# Side-chain swaps in a minibinder against an Lrp/AsnC family regulator

The target is an Lrp/AsnC family transcriptional regulator from Sphingomonadales.

Target sequence: MLARSVPLSASAVTRRVRRLRSEGFIAADVAMLAPKLTARRLRALVRVQVHEHAEERGIAALRASLAAEDAVQMILDVAGADDLAVLVCVRDMADYNALAERLFQNEPAVRRYETSFIKRVHKQVRW

Starting binder sequence: SGPVYITPEQLKEIIKAAFSSEINDEEAQELVDEIAGDEELVEVEEIREKVADLKKKGVKFSKQGEENFEFQLDLVEENN

Predicted starting complex, target first:
Amino acid sequence: MLARSVPLSASAVTRRVRRLRSEGFIAADVAMLAPKLTARRLRALVRVQVHEHAEERGIAALRASLAAEDAVQMILDVAGADDLAVLVCVRDMADYNALAERLFQNEPAVRRYETSFIKRVHKQVRW
Amino acid sequence: SGPVYITPEQLKEIIKAAFSSEINDEEAQELVDEIAGDEELVEVEEIREKVADLKKKGVKFSKQGEENFEFQLDLVEENN
Repeated sequence: MLARSVPLSASAVTRRVRRLRSEGFIAADVAMLAPKLTARRLRALVRVQVHEHAEERGIAALRASLAAEDAVQMILDVAGADDLAVLVCVRDMADYNALAERLFQNEPAVRRYETSFIKRVHKQVRW
Repeated sequence: SGPVYITPEQLKEIIKAAFSSEINDEEAQELVDEIAGDEELVEVEEIREKVADLKKKGVKFSKQGEENFEFQLDLVEENN
């Protein structure tokens, strides 16, 4: 049931946010929450090599499976020895292992994959 | 701060994530058994020492796998 909607207009929400910020609650609360909300997200760049004999139907199915995963942030066709570069963001190692098993380890089109965990992001801009 | 410990199950997860296609479940378990033995908790520094010993004995780890593994151990220590 979608009976639930934003109970306030966009302008009313804006006024409430502005008031909370002017009273110091939002800035302090956001600052305290921001480290917890952004802390310890596990990010990985996964390079994937597909089998030379993989059919295009199988490769397309792989891309579709990757695109359907909320944890997958980017899917890139790349030049060189690997065929795909996939950026993933998960909560922890167990989630990463389950994702990798489902998407890469148990995927017939994948010959091999190599994970580089992202230690730090120094710069990120929109493409 | 003091010593940091993880379980053999956590160690297995770290190994599997670090080495990706290079290691299957059975190989990961064998490595866990070698490092942790029968212990319910393994100190992170002991894990590092055991891995170094395995390398001296000729066990080969890819550079990427080792760097991933060390990153994960550092992360465990930072969170404790």

Every structure here, and every gain, loss or tie in binding, is computed rather than measured.

## Ser21 to His and Gln72 to Leu

Binder loop residue Ser21 touches target Arg112 and hydrogen-bonds to the Tyr113 backbone; Gln72, in helix 4, touches target Met93. If only improvements are worth keeping, does swapping them to His and Leu qualify?

It qualifies: predicted binding rises sharply, and this mutant becomes the current lead. His21 lies against target Tyr113 and Glu114, while Leu72 meets target Met93 and Phe117. Leucine plausibly suits that greasy pair better, though either swap could be responsible.

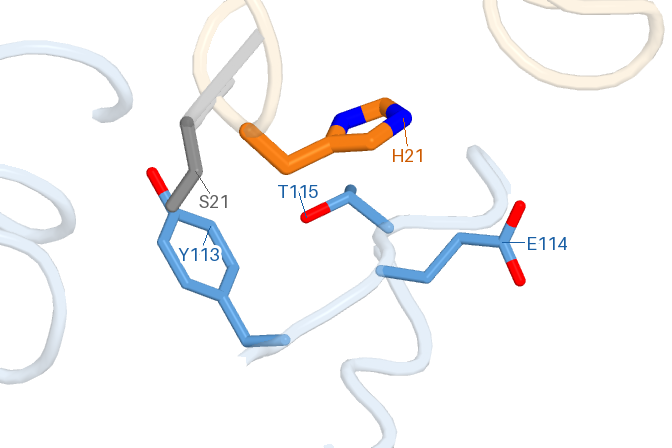
Ser21 to His near target Tyr113, Glu114 and Thr115, with the old binder laid onto the new pose (old side chain gray, new orange, target blue). These views use one predicted model apiece and draw its polar contacts as dashes; only those that persist from model to model count as bonds in the text.

## Phe71 to Glu

Phe71, in binder helix 4, rests against target Phe117 and Lys119. Would one expect glutamate here to weaken binding?

Yes, much weaker binding is expected. The mutant cannot be placed reliably on the target. Losing aromatic packing probably outweighs any attraction to the lysine.

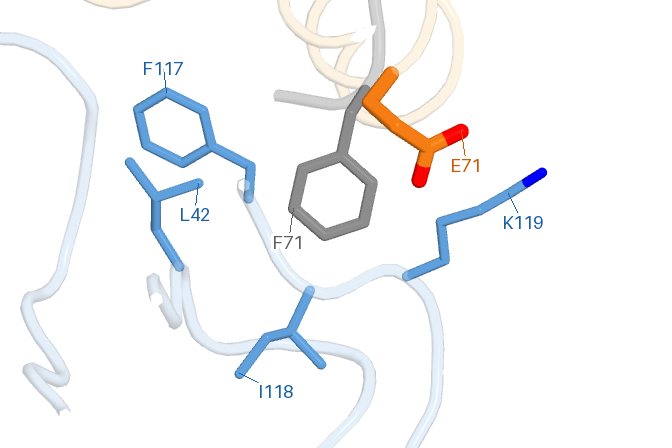
Phe71 to Glu near target Phe117 and Lys119.

## Ala17 to Arg

Ala17, in binder helix 1, touches target Tyr96 and Phe117, and its backbone bonds to target Asn97. What is the net effect of arginine here?

A large predicted loss. No dependable bound arrangement emerges, suggesting that a long, charged side chain does not fit.

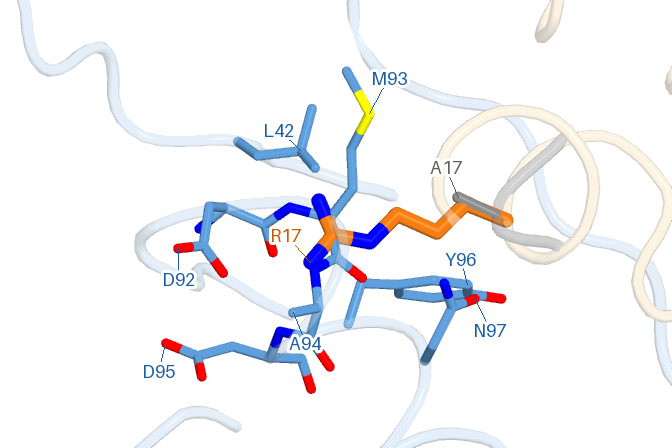
Ala17 to Arg, laid onto the earlier pose, near target Met93, Tyr96 and Asn97.

## Ala17 to Phe and Asn68 to Leu

Binder Ala17 and Asn68 both touch target Phe117, and Asn68, in helix 4, hydrogen-bonds to the target backbone at Thr115 and Phe117. Does swapping them to Phe and Leu favor binding or disfavor it?

The prediction strongly disfavors it, and the binder's placement becomes uncertain. Phenylalanine may be too bulky, and leucine's side chain cannot hydrogen-bond to the strand; either could suffice.

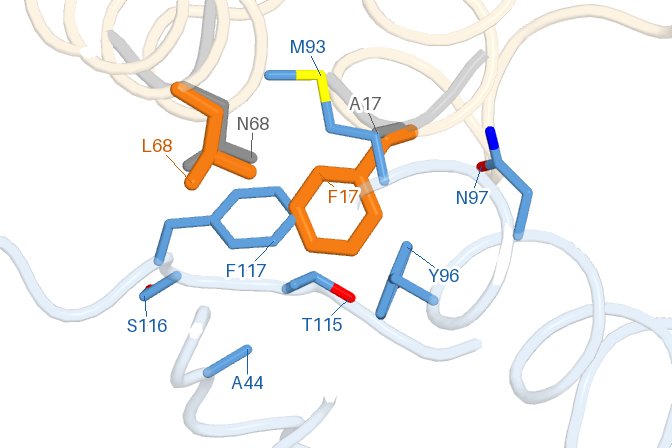
Ala17 to Phe and Asn68 to Leu, laid onto the earlier pose, near target Tyr96, Thr115 and Phe117.

## Phe71 to Tyr, Leu75 to Phe and Asn79 to Asp

Along binder helix 4, Phe71 contacts target Phe117 and Lys119, while Leu75 touches target Arg40 and Asn79 grazes it. Is binding preserved, improved or reduced with Tyr, Phe and Asp in their places?

Predicted binding improves, making this the current lead. Tyr71 adds a hydrogen bond to the target's Ile118 backbone. Phe75 spreads over target Arg40, Arg41, Leu42 and Met93, its backbone bonding to Arg40, and Asp79 forms a salt bridge with that arginine. Any of these might contribute.

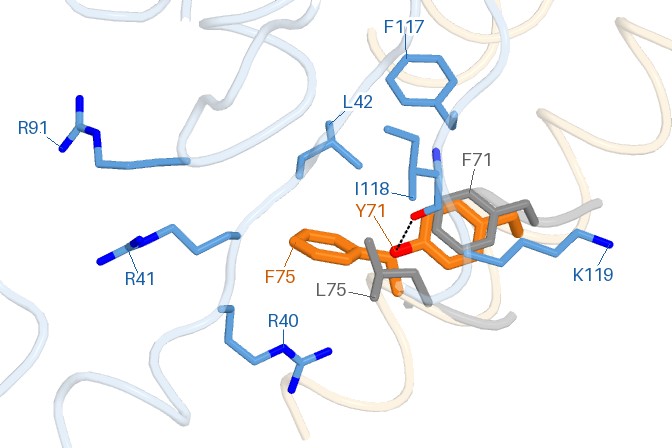
Phe71 to Tyr and Leu75 to Phe near target Arg40, Leu42, Phe117 and Ile118.

## Ser20 to Gly

Binder loop residue Ser20 hydrogen-bonds to target Tyr96 and Tyr113. On a budget that covers only improvements, does glycine make the cut?

It does: modelled binding goes up, and this becomes the current lead. The backbones of Gly20 and His21 both bond to target Tyr113, and His21 gains a bond to the target's Thr115 backbone. Small, flexible glycine probably lets the loop settle against the strand.

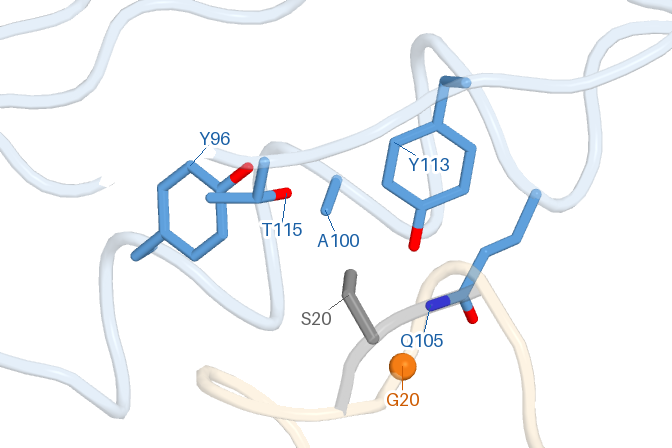
Ser20 to Gly near target Tyr96, Tyr113 and Thr115.

## Gly20 to Leu and Tyr71 to Ile

Binder Gly20 bonds to target Tyr113, and Tyr71 leans on target Phe117 and Lys119. Should Leu and Ile here bind less well than the current lead?

Yes, far less well in the prediction. Ile71 keeps the same neighbors. Leu20 touches target Tyr113 without the backbone bond, and His21 loses its bond to target Thr115. A disturbed loop is a plausible cause, though losing the ring at 71 may also matter.

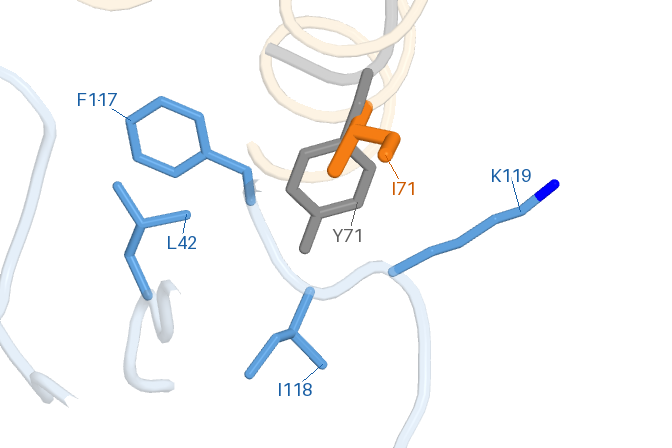
Tyr71 to Ile near target Phe117 and Lys119.

## Asp74 to Glu

Asp74, in binder helix 4, only brushes target Arg40. What is the net effect of lengthening it to glutamate?

Essentially none is predicted, so the current lead stays. Glu74 makes no lasting target contact, suggesting that this position is peripheral.

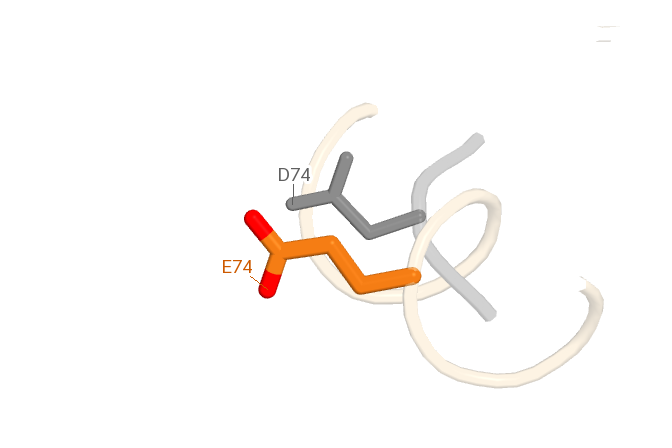
Asp74 to Glu, with no target residue near enough to draw.

## Gly20 to Arg

Binder Gly20 holds target Tyr113 through a backbone hydrogen bond. Does arginine here favor binding or disfavor it?

It heavily disfavors predicted binding. Arg20 makes new hydrogen bonds to target Asn97, but the loop's backbone bonds to target Tyr113 disappear, and His21 lets go of target Thr115. The new contacts apparently cannot make up for the loop's altered fit.

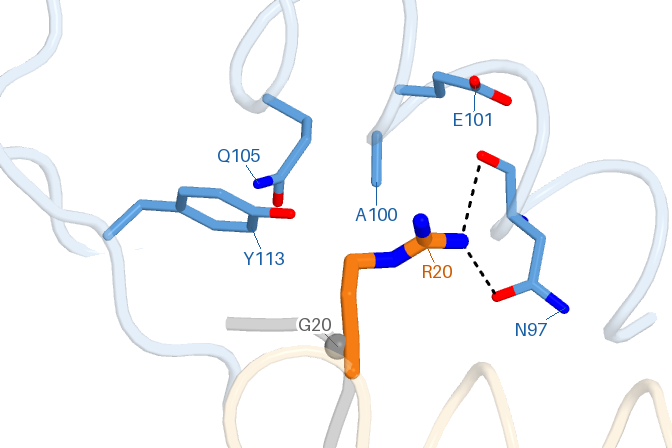
Gly20 to Arg near target Asn97, Glu101 and Tyr113.

## His21 to Ser

Binder His21 lies along target Tyr113, Glu114 and Thr115, hydrogen-bonding to the first and last. Is binding preserved, improved or reduced on returning to serine?

Computed binding is greatly reduced. Ser21 touches target Arg112 and bonds to the Tyr113 backbone but misses Thr115, and binder Gly20 loses its own bond. This lone swap shows that histidine matters to the prediction, probably by holding the loop along the strand.

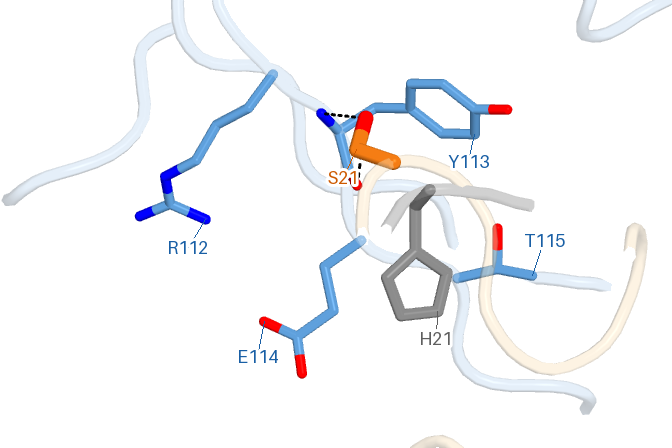
His21 to Ser near target Arg112 through Thr115.

## Tyr71 to Phe and Leu72 to Gln

Binder Tyr71 contacts target Phe117 and Lys119, while Leu72 nestles among target Leu42, Met93 and Phe117. If only gains count, does restoring Phe and Gln qualify?

It doesn't: predicted binding falls steeply, leaving no convincing complex. Polar glutamine may suit the hydrophobic patch poorly, but the tyrosine hydroxyl goes too, so the cause is unresolved.

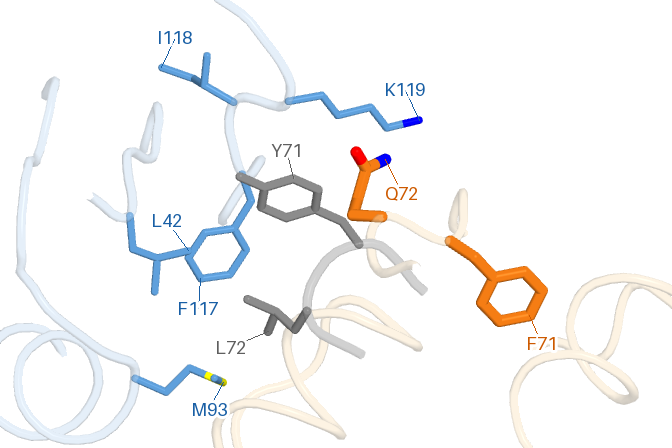
Tyr71 to Phe and Leu72 to Gln, laid onto the earlier pose, near target Leu42, Met93 and Phe117.

## Ile14 to Met, Gln64 to Asp and Tyr71 to Arg

Binder Ile14 touches target Met93, Gln64 touches target Glu114 and bonds to Ser116, and Tyr71 meets target Phe117 and Lys119. Would one anticipate weaker binding with Met, Asp and Arg?

Yes, a large drop is predicted. Met14 and Arg71 keep their neighbors, and Arg71 bonds to the target's Ile118 backbone. Asp64 loses the bond to target Ser116 and puts negative charge beside target Glu114. Repulsion is a likely contributor, although it is not tested alone.

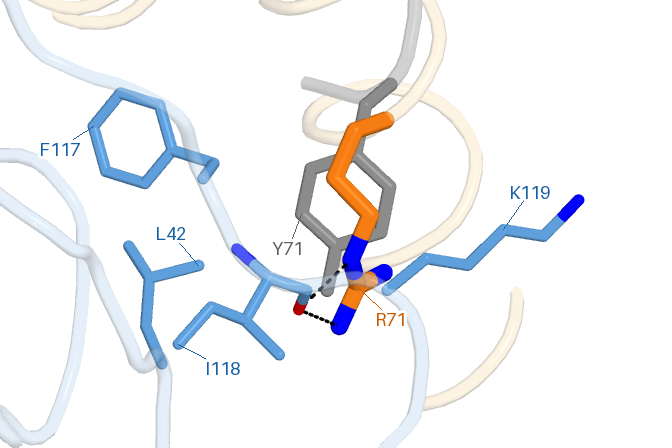
Tyr71 to Arg near target Phe117, Ile118 and Lys119.

## Gly20 to Leu and His21 to Leu

Binder Gly20 and His21 hydrogen-bond to the target strand at Tyr113 and Thr115. What is the net effect of making both leucine?

A large loss in modelled binding. Both leucines touch only target Tyr113, and those hydrogen bonds vanish. Hydrophobic bulk seems a poor substitute for polar pairing here.

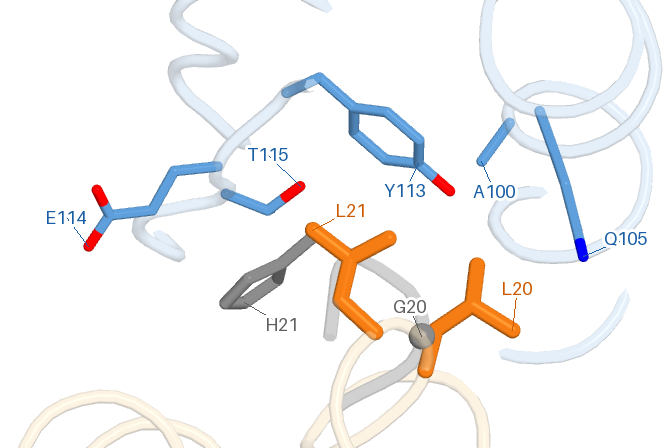
Gly20 to Leu and His21 to Leu near target Tyr113, Glu114 and Thr115.

## Phe75 to Met

Binder Phe75 covers target Arg40, Arg41 and Leu42. Does methionine favor binding or disfavor it?

Neither, the prediction suggests, and the current lead stands. Met75 touches only target Leu42, and binder Glu78 loses its salt bridge to target Arg40, so those lost contacts appear dispensable.

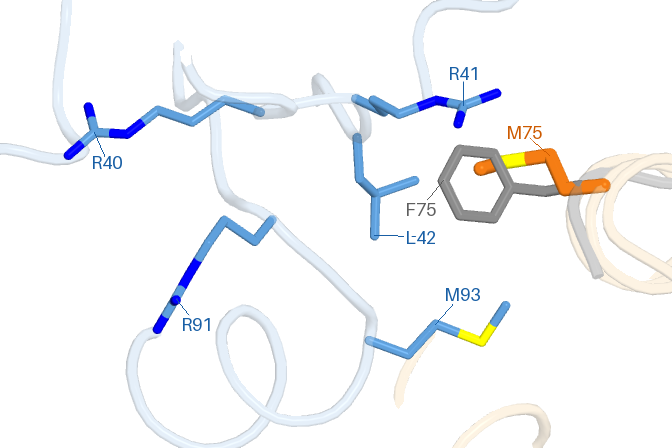
Phe75 to Met near target Arg40, Arg41 and Leu42.

## Ile14 to Met

Ile14, in binder helix 1, rests on target Met93. Is binding preserved, improved or reduced by methionine alone?

Predicted binding is preserved, and the swap is not carried forward. Met14 makes the same hydrophobic contact. This points to Asp64, Arg71 or both as the trouble in the earlier triple mutant.

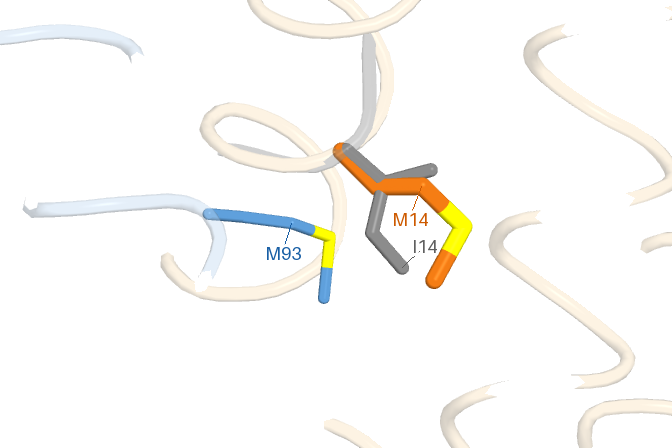
Ile14 to Met beside target Met93.

## Glu13 to Lys, Lys16 to Gln and Phe75 to Leu

In binder helix 1, Glu13 contacts target Ala94 and Asn97, and Lys16 forms a salt bridge with target Glu101; Phe75 spans target Arg40 through Leu42. With room only for improvements, do Lys, Gln and Leu qualify?

They don't: computed binding is flat. Lys13 keeps the packing on target Ala94 and the backbone bond to Asn97, while Gln16 and Leu75 merely skim the target. The lost contacts seem minor, unless the swaps offset one another.

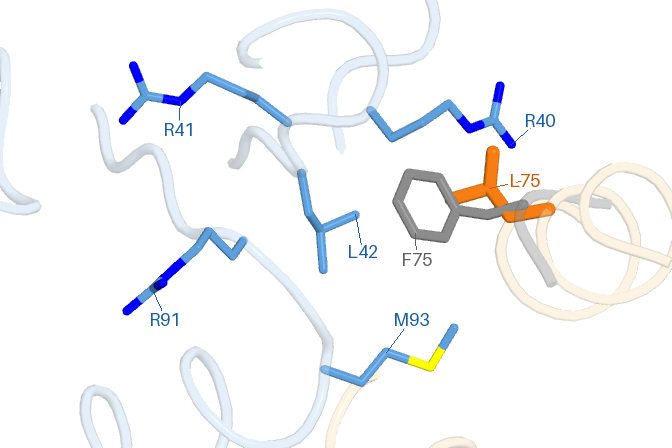
Phe75 to Leu near target Arg40 and Leu42.

## His21 to Ser and Leu72 to Met

Binder His21 lines target Tyr113 through Thr115, and Leu72 contacts target Leu42, Met93 and Phe117. Would one expect Ser and Met to bind less well than the current lead?

Yes, much weaker binding is expected. Ser21 retains only target Tyr113, Gly20 loses its backbone bond, and Met72 misses target Leu42. Serine alone already causes a large predicted loss, so methionine's effect is unclear.

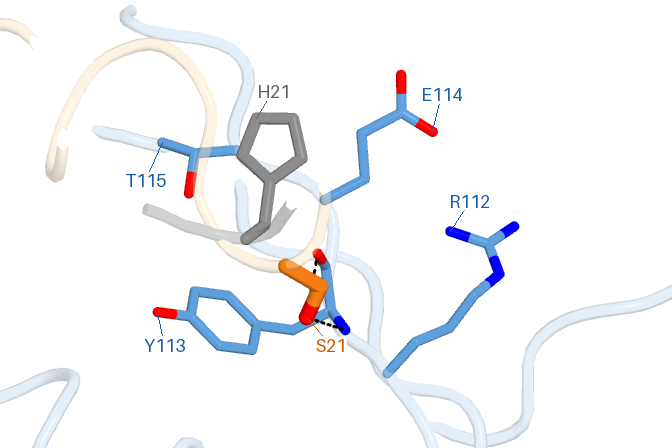
His21 to Ser near target Tyr113, Glu114 and Thr115.

## The final design and what the target wants

The best design overall is the Ser20 to Gly mutant, which also carries His21, Tyr71, Leu72, Phe75 and Asp79. It is predicted to bind far better than the starting binder.

Final sequence: SGPVYITPEQLKEIIKAAFGHEINDEEAQELVDEIAGDEELVEVEEIREKVADLKKKGVKFSKQGEENFEYLLDFVEEDN

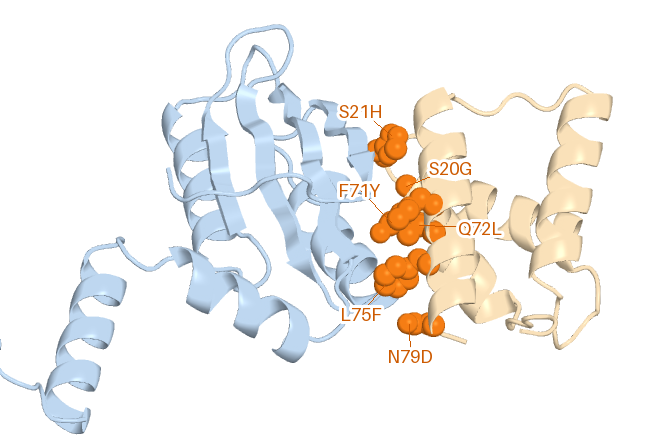
The final complex, with the target pale blue, the binder pale orange and side chains that differ from the start as orange spheres.

The predictions favor a binder that hydrogen-bonds along the target's Tyr113 to Phe117 strand and covers the hydrophobic patch beside it. Single swaps support glycine at binder position 20, histidine at 21, a small residue at 17 and an aromatic ring over an acid at 71. Combined swaps suggest, less firmly, amides at 64 and 68 and leucine at 72. Asp79 pairs with target Arg40, but its separate value is unknown. Binder positions 13, 14, 16, 74 and 75 tolerate the swaps tried.

The predictions argue against bulk at binder positions 17 and 20, against giving up hydrogen bonds to the strand and, more tentatively, against negative charge beside target Glu114.